# Fitting a nanobody to the helices of a UXT homolog

The site on this UXT homolog from Dictyosteliaceae is almost entirely helical, with aromatic and aliphatic side chains set among charged and polar ones. A binder has to cover the greasy surface while leaving the polar groups with partners or access to water.

Target: MVSHSHSHTHQNQKDIEKEKLLKERLDSIKYYETFINETLNVDLNKSIEDREKVLENLENYLELKSNIELLIENKMDSMKTMINLGSECYVKARVQDTSYIYVDIGLGIHVKYTLEEAIKFINEKETFLNKTVENQTKKINQIKTKIDLIQNGLKELKHLE

Starting nanobody: EVQLQASGGGFVQPGGSLRLSCAASGSTFSSFAMGWFRQAPGKEREFVSAIVRGRSTTSYYADSVKGRFTISRDNSKNTVYLQMNSLRAEDTATYYCAPVLRAFRPGSSDYWGQGTQVTVSS

Predicted starting complex, target first:
Amino acid sequence: MVSHSHSHTHQNQKDIEKEKLLKERLDSIKYYETFINETLNVDLNKSIEDREKVLENLENYLELKSNIELLIENKMDSMKTMINLGSECYVKARVQDTSYIYVDIGLGIHVKYTLEEAIKFINEKETFLNKTVENQTKKINQIKTKIDLIQNGLKELKHLE
Amino acid sequence: EVQLQASGGGFVQPGGSLRLSCAASGSTFSSFAMGWFRQAPGKEREFVSAIVRGRSTTSYYADSVKGRFTISRDNSKNTVYLQMNSLRAEDTATYYCAPVLRAFRPGSSDYWGQGTQVTVSS
């Protein structure tokens, strides 16, 4: 095992080692800046976009629920005019069966529900969608934490002398 | 390169406490941001906590441990600690410490060391 020895070339060895450490530092800075910009920010934006789509879906169901509750509260008979309830749902005024509506349950599939059945479906869907948003938010926060940690580490690395 | 040694694990009842420690000898790069990660059998390794030393010290926690775990650093010993309180069965895992930037490197199975086992069982 050969140990380091001190010699008149010690100063040159320190210059070489200093240059190597500086290069390694600059390479690391470039790598992690690229990783943030090309991977983490891309993943973050995609995850936020995905969550926005789920929130929009949830908002549409909650609007539909509110309109159905209004219909139930007002005790409307079958003789009201065709009313657009949002989320592409309509109350059929021509058919005496105004206790039914068509609900988009996903994938373009519409199901005929009584008003009470529709409320029950929406409540179950709301629970599922809220859980989905919760999980998406956890993922978003994990990515943000990773970005923050790397940015703070880079800030300190850039200030080293 | 950097050698990391995690210790302090053990068997503990739910509600109990443990303190993990991680001694690092290392490059200037690893001394600024150190983190704790854990892996339960059959699951992917997950982030637990991290501490960044700079002009001021910043601590980070996964949502699942926030309020129960506290990360700290002893600069004189170059050692990072994880105080784990109110332990739950789901905290059972092998705990690893690593420099944050090395641990987040994609596609790398960087050296993680031995880790220390924490088992929480009633």
């Amino acid at each position: 095992m050969v140990s380091h020895s001190h010699s008149h070339t010690h100063q040159n060895q320190k210059d070489i080692e200093k240059e190597k450490l500086l290069k390694e530092r600059l390479d690391s800075i470039k790598y992690y800046e690229t990783f943030i910009n090309e991977t983490l920010n891309v993943d973050l934006n995609k995850s936020i976009e995905d969550r926005e789509k789920v929130l929009e879906n949830l908002e549409n169901y909650l609007e539909l629920k509110s309109n159905i509750e209004l219909l139930i509260e007002n005790k409307m008979d079958s003789m009201k005019t065709m009313i657009n309830l949002g989320s592409e749902c309509y109350v059929k005024a021509r058919v005496q069966d105004t206790s039914y509506i068509y609900v988009d349950i996903g994938l373009g599939i519409h199901v005929k529900y009584t008003l009470e059945e529709a409320i029950k479906f929406i409540n179950e869907k709301e629970t599922f969608l809220n859980k989905t948003v919760e999980n998406q938010t956890k993922k978003i926060n994990q990515i943000k934490t990773k970005i923050d940690l790397i940015q703070n580490g880079l800030k300190e690395l850039k200030h080293l002398e | 390169e950097v050698q990391l040694q995690a210790s302090g694990g053990g068997f503990v009842q739910p509600g109990g406490s443990l303190r993990l420690s991680c001694a690092a000898s290392g490059s200037t790069f690893s001394s600024f941001a150190m983190g704790w990660f854990r892996q339960a059998p059959g699951k992917e390794r997950e982030f637990v906590s991290a501490i960044v030393r700079g002009r001021s010290t910043t601590s980070y926690y996964a949502d699942s441990v926030k309020g129960r775990f506290t990360i700290s650093r002893d600069n004189s010993k170059n050692t990072v600690y994880l105080q784990m309180n109110s332990l739950r069965a789901e905290d059972t895992a092998t705990y690893y410490c690593a420099p944050v930037l090395r641990a987040f490197r994609p596609g790398s199975s960087d050296y993680w060391g031995q880790g220390t086992q924490v088992t929480v069982s009633s």

Numbering runs sequentially along each chain and follows no antibody scheme. All structures and outcomes here come from computational prediction, and real binding may differ.

## Trial 1

Binder leucine 101 to isoleucine changes a CDR3 residue that packs against target Tyr32 and Ile150 and hydrogen-bonds to that tyrosine through its backbone. All told, the variant is predicted to bind the target more weakly. It has no reliable pose. Isoleucine branches closer to the backbone, so shape probably matters here as well as hydrophobicity.

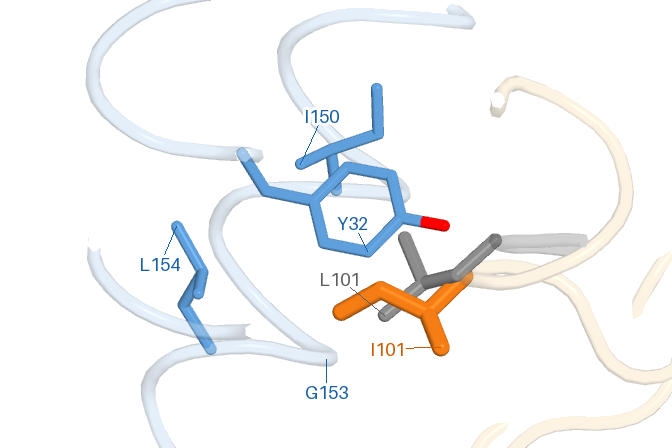
Binder leucine 101 (gray) to isoleucine (orange), with target Tyr32, Ile150, Gly153 and Leu154 in blue. Throughout, dashed lines are the polar contacts of just the one model drawn; the text follows the consensus of the predictions, so the two can differ.

## Trial 2

Binder threonine 28 to valine, in CDR1, accompanies leucine 101 to tryptophan. The threonine grazes target Leu160, and the leucine sits against target Tyr32 and Ile150. Where these mutations are made, predicted affinity slips. No dependable pose emerges. The indole may be too bulky, though the valine could also contribute.

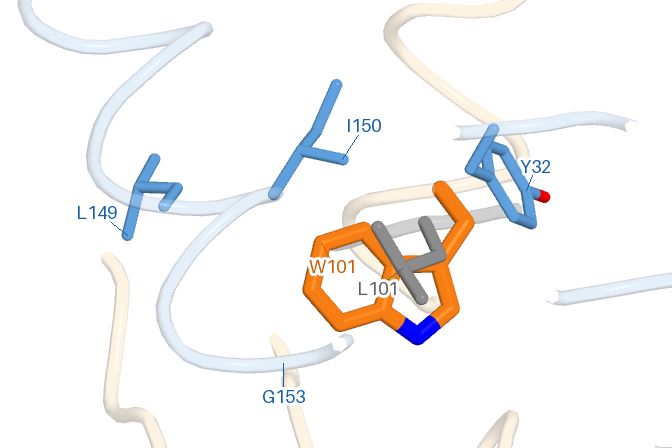
Binder leucine 101 to tryptophan, with target Tyr32, Leu149, Ile150 and Gly153.

## Trial 3

Binder phenylalanine 29 to histidine replaces a CDR1 ring lying against target Ser28, Tyr32 and Leu157. The prediction shows essentially no change from the running best, which stays in place. Histidine only brushes target Glu156, suggesting that the phenylalanine's packing contributes little in this design.

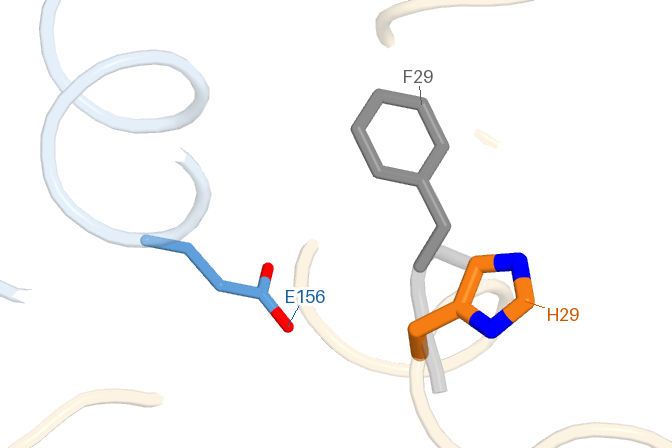
Binder phenylalanine 29 to histidine near target Glu156, with the old binder laid onto the new pose.

## Trial 4

Two CDR2 residues change: alanine 50 to leucine and arginine 55 to lysine. The alanine rests on target Leu149, while the arginine skims target Glu156. The thing to know about this pair is that it weakens the predicted interaction. The variant cannot be placed with confidence. Leucine may crowd a spot suited to a methyl group, but its effect is not separated from the lysine's.

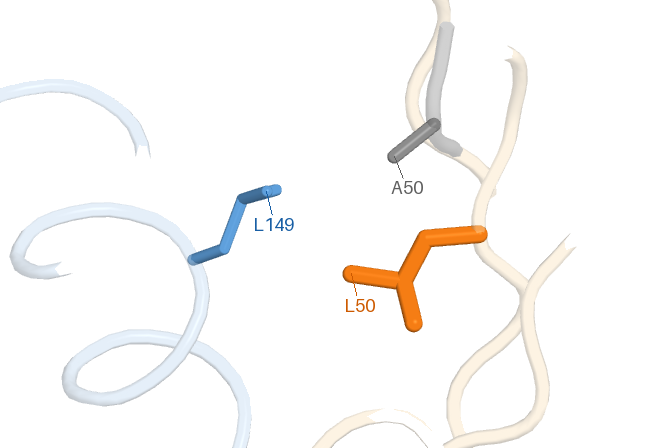
Binder alanine 50 to leucine, with target Leu149.

## Trial 5

Binder leucine 101 to lysine puts a charge on the side chain that meets target Tyr32 and Ile150. Against the target, the variant is predicted to perform worse than the running best. Its pose is uncertain. An ammonium group would probably be costly to bury among these neighbors.

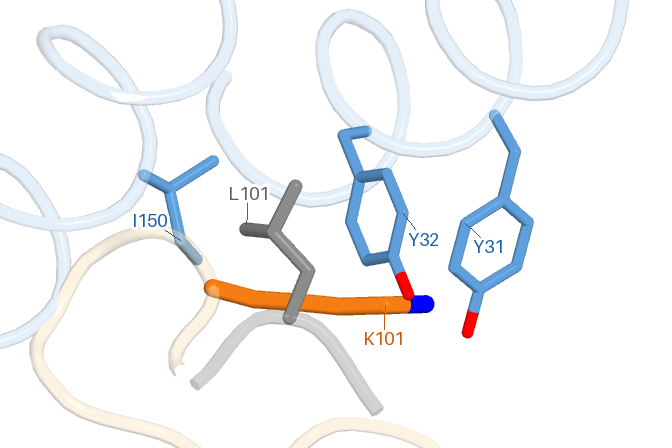
Binder leucine 101 to lysine, laid onto the earlier pose, with target Tyr31, Tyr32 and Ile150.

## Trial 6

Binder methionine 34 to threonine, in CDR1, comes with arginine 53 to threonine, in CDR2. The methionine has no consistent target contact, and the arginine just reaches target Glu156. All told, the variant is predicted to bind more strongly, and it becomes the running best. Each threonine touches as little as its predecessor, and binder Phe29 loses target Leu157. The contacts do not explain the gain.

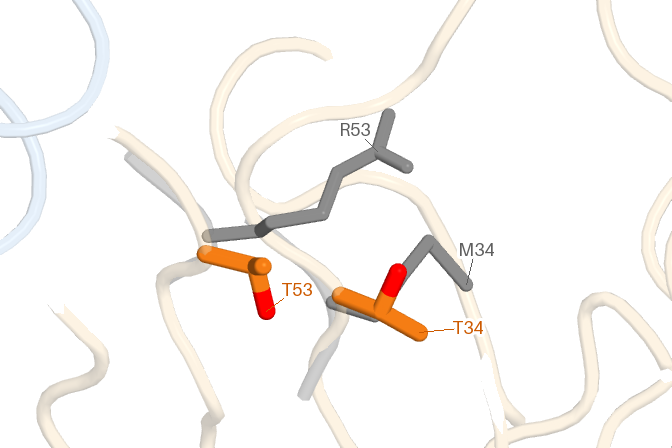
Binder methionine 34 and arginine 53 to threonine, with no target residue close enough to draw.

## Trial 7

Binder leucine 101 to isoleucine is tried on the new background, where the leucine meets target Tyr32, Ile150 and Gly153. With this mutation, expected affinity slips. Again there is no trustworthy pose, which supports the inference that the position is sensitive to branching.

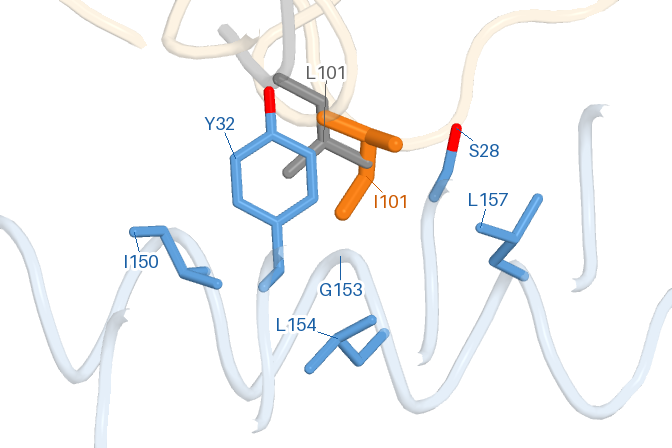
Binder leucine 101 to isoleucine, with target Tyr32, Ile150, Gly153, Leu154 and Leu157.

## Trial 8

CDR3 takes phenylalanine 104 to lysine and proline 106 to phenylalanine. Binder Phe104 packs against target Lys146, Leu149 and Ile150, and the proline against target Tyr31. The predicted result is a large regression from the running best. No credible pose remains. The new lysine may be repelled by target Lys146, and removing proline may loosen the loop; either could be responsible.

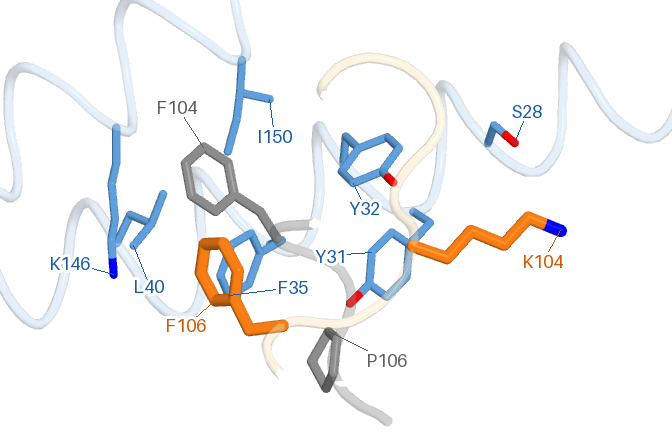
Binder phenylalanine 104 to lysine and proline 106 to phenylalanine, laid onto the earlier pose, with target Tyr31, Phe35, Lys146 and Ile150.

## Trial 9

Binder serine 30 to asparagine, in CDR1, joins arginine 55 to asparagine. The serine makes no lasting contact, and the arginine lightly touches target Glu156 and His159. The thing to know about this pair is that it leaves the predicted interaction about the same, so it is not carried forward. Binder Asn30 grazes target Leu160, and binder Asn55 has no regular partner. Both positions seem peripheral in this pose.

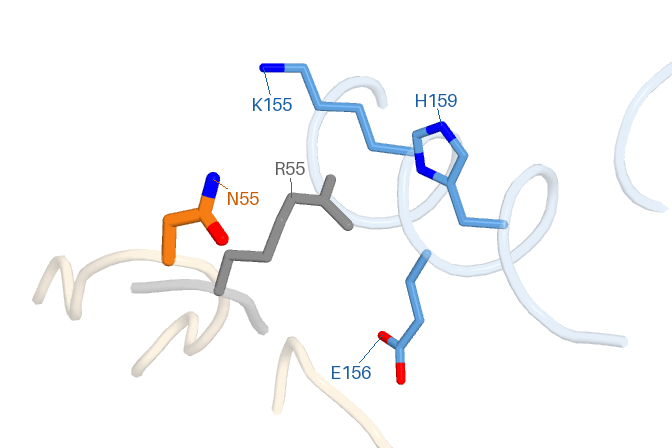
Binder arginine 55 to asparagine, with target Lys155, Glu156 and His159.

## Trial 10

Binder phenylalanine 29 to tryptophan enlarges a ring that now has no stable target contact. Against the target, the variant is predicted to outperform the running best, and it is kept. The indole packs against target Ser28 and Leu157, probably reaching surface the smaller ring had left.

The interface shifts around it. Binder Phe32 gains target Leu157, binder Thr58 hydrogen-bonds to target Asn152, and binder Arg55 approaches the like charge of target Lys155. Binder Leu101 and Phe104 lose target Ile150 and Leu149, respectively.

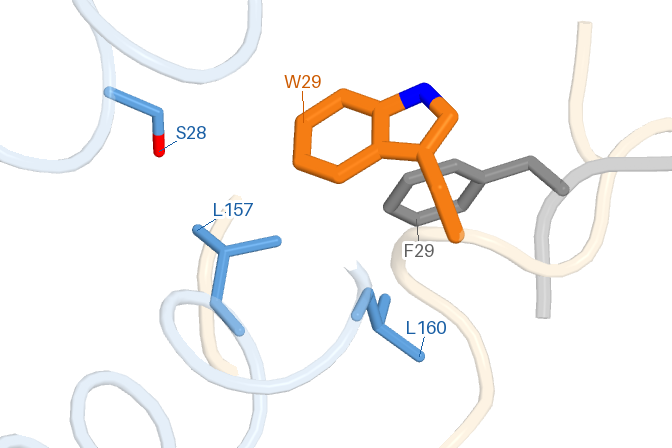
Binder phenylalanine 29 to tryptophan, with target Ser28, Leu157 and Leu160.

## Trial 11

CDR3 takes leucine 101 to proline and arginine 105 to asparagine. The leucine now packs against target Tyr32, Leu154 and Leu157, and the arginine against target Tyr31 and Tyr32. All told, the variant is expected to bind more weakly. Proline touches only target Tyr32 and loses the backbone hydrogen bond, while asparagine hydrogen-bonds to target Tyr31. Binder Arg55 also loses a salt bridge to target Glu156. The lost bonds and packing plausibly outweigh the new contacts, though neither mutation is isolated.

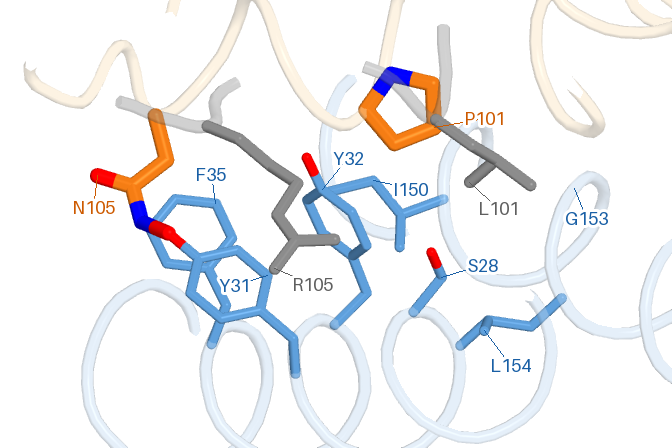
Binder leucine 101 to proline and arginine 105 to asparagine, with target Tyr31, Tyr32 and Leu154.

## Trial 12

Binder leucine 101 to tyrosine puts a ring where the leucine meets target Tyr32, Leu154 and Leu157. Where this mutation is made, modelled affinity falls. The tyrosine keeps its packing and backbone bond with target Tyr32 but misses both leucines, and binder Phe104 loses its backbone bond to target Tyr31. A flat ring apparently cannot fit where leucine's forked tip does.

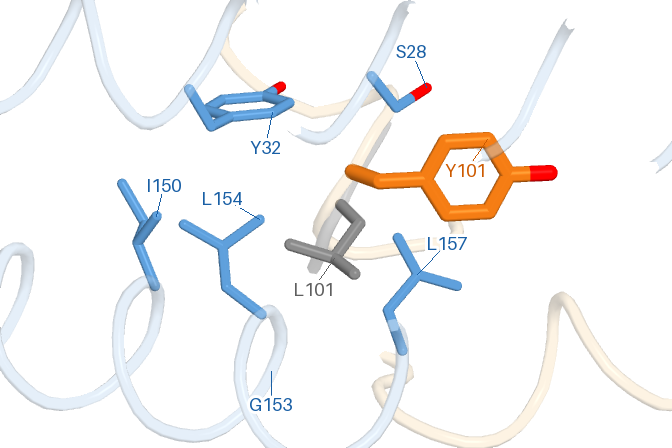
Binder leucine 101 to tyrosine, with target Tyr32, Leu154 and Leu157.

## Trial 13

Binder arginine 55 to histidine accompanies arginine 105 to leucine. Binder Arg55, near target Lys155, makes a salt bridge and backbone bond with target Glu156, and both packs against and hydrogen-bonds to target His159. Binder Arg105 lies on target Tyr31 and Tyr32. The pair is a predicted regression from the running best. Leucine keeps both tyrosine contacts, but histidine merely brushes target Glu156, and binder Phe104 loses its backbone bonds to the tyrosines. Either loss of polar contacts could explain the drop.

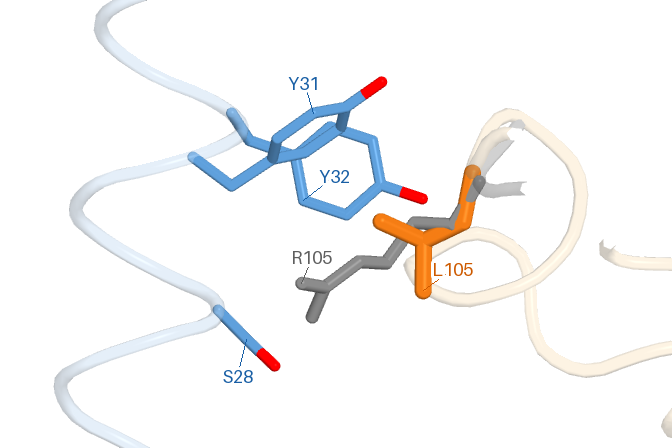
Binder arginine 105 to leucine, with target Ser28, Tyr31 and Tyr32.

## Trial 14

CDR3 takes alanine 103 to leucine and phenylalanine 104 to tyrosine. The alanine skims target Tyr32. The phenylalanine packs against target Tyr32, Phe35, Lys146 and Ile150, with backbone bonds to target Tyr31 and Tyr32. The thing to know about this pair is that it strengthens the predicted interaction, making it the running best.

Binder Leu103 now makes a backbone bond to target Tyr32, while binder Tyr104 gives up that residue and keeps the other partners. Binder Arg55 loses its salt bridge but also leaves target Lys155, and binder Thr58 releases target Asn152. The loop may be better seated, but neither mutation can be credited alone.

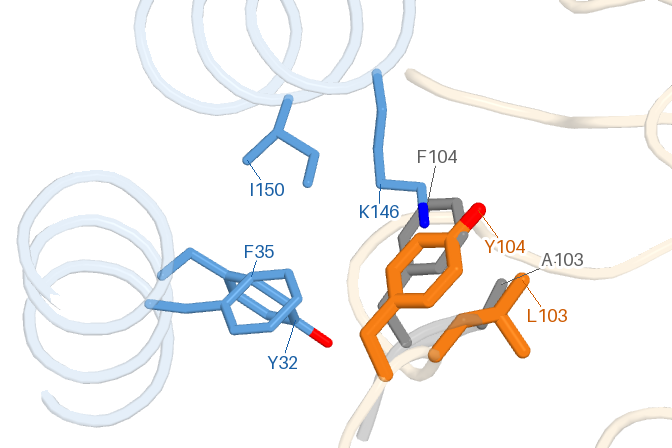
Binder alanine 103 to leucine and phenylalanine 104 to tyrosine, with target Tyr32, Phe35, Lys146 and Ile150.

## Trial 15

Binder phenylalanine 32 to tyrosine, in CDR1, comes with valine 100 to isoleucine, in CDR3. The ring lies on target Glu156 and Leu157, and the valine on target Leu149. Against the target, the variant is predicted to perform on par with the running best, and it is set aside. The tyrosine moves to target Leu160, isoleucine keeps target Leu149, and binder Val52 gains target Gly153 and Glu156. This looks like an even exchange of packing.

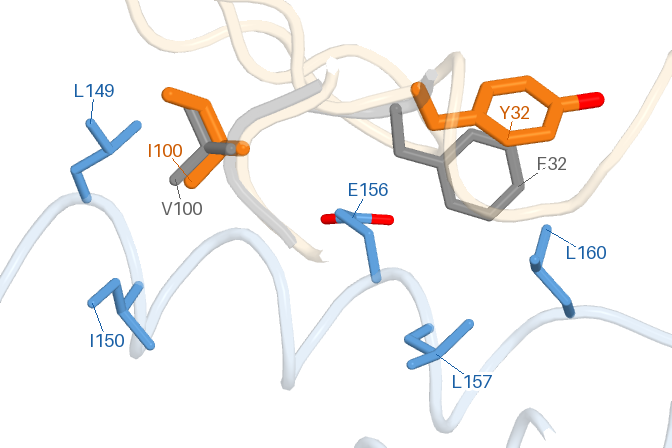
Binder phenylalanine 32 to tyrosine and valine 100 to isoleucine, with target Leu149, Glu156, Leu157 and Leu160.

## Trial 16

Binder arginine 55 to histidine is paired with arginine 102 to isoleucine, in CDR3. The former bonds to target Glu156 through its backbone and engages target His159; the latter makes a backbone bond to target Tyr32. All told, the variant is predicted to bind more weakly. Isoleucine preserves its bond, but histidine only grazes the old partners. Binder Trp29 loses target Glu24, while binder Pro106 gains target Tyr31. Histidine's shorter reach is a plausible cause, untested on its own.

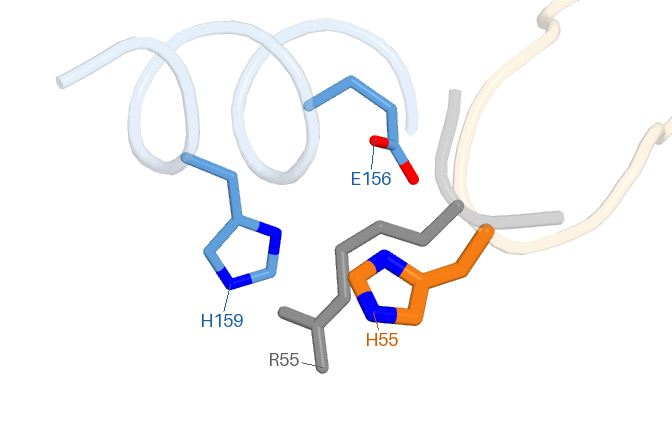
Binder arginine 55 to histidine, with target Glu156 and His159.

## Trial 17

CDR3 takes leucine 101 to valine and tyrosine 104 to phenylalanine. The leucine packs against target Tyr32, Gly153, Leu154 and Leu157, and the tyrosine against target Phe35, Lys146 and Ile150. Where these mutations are made, predicted affinity drops sharply. Valine retains only target Tyr32. Phenylalanine keeps the packing and adds target Leu149, but loses the backbone bond to target Tyr31, and binder Trp29 loses target Glu24 and Ser28. Valine is probably too short, though the missing hydroxyl may matter too.

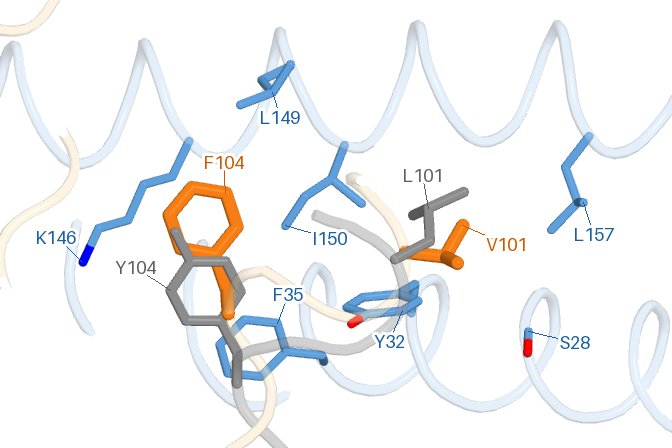
Binder leucine 101 to valine and tyrosine 104 to phenylalanine, with target Tyr32, Phe35, Lys146, Ile150 and Leu157.

## The final design

The best design comes from trial 14 and carries Trp29, Thr34, Thr53, Leu103 and Tyr104. It is predicted to bind far better than the start, with moderate confidence in the modelled interface.

Final nanobody: EVQLQASGGGFVQPGGSLRLSCAASGSTWSSFATGWFRQAPGKEREFVSAIVTGRSTTSYYADSVKGRFTISRDNSKNTVYLQMNSLRAEDTATYYCAPVLRLYRPGSSDYWGQGTQVTVSS

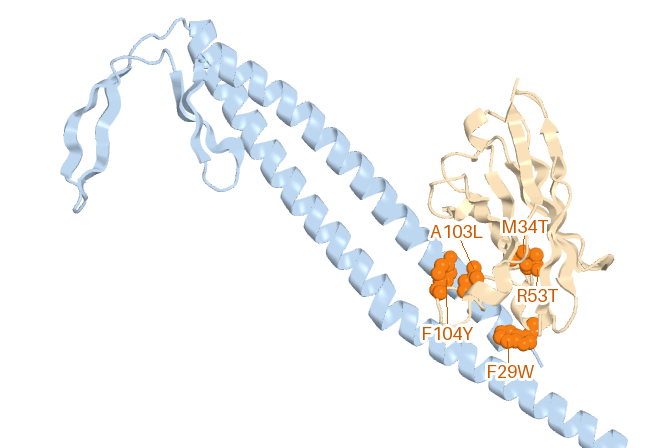
The whole final complex, with the target pale blue, the binder pale orange and side chains that differ from the start as orange spheres.

## What this target wants

The predictions favor a CDR3 that offers backbone hydrogen bonds to target Tyr31 and Tyr32. They favor leucine at binder 101, reaching target Gly153, Leu154 and Leu157, and an aromatic ring at binder 104 against target Phe35, Lys146 and Ile150, best seen as tyrosine beside binder Leu103. In CDR1, they favor tryptophan at 29, covering target Glu24, Ser28 and Leu157.

Binder Ala50 and Val100 cover target Leu149 alongside framework Tyr60, which also hydrogen-bonds to target Asp148 and Asn152 and is never varied. Once binder 55 engages target Glu156 and His159, arginine appears preferable to histidine. Binder 32 and 100 seem to tolerate conservative changes.

Above all, the predictions argue against replacing binder Leu101: isoleucine, lysine and tyrosine each fare worse alone, as do pairs containing tryptophan, proline or valine there. More tentatively, since the evidence comes from paired mutations, they discourage added bulk at binder 50, a positive charge at 104 and removal of the proline at 106.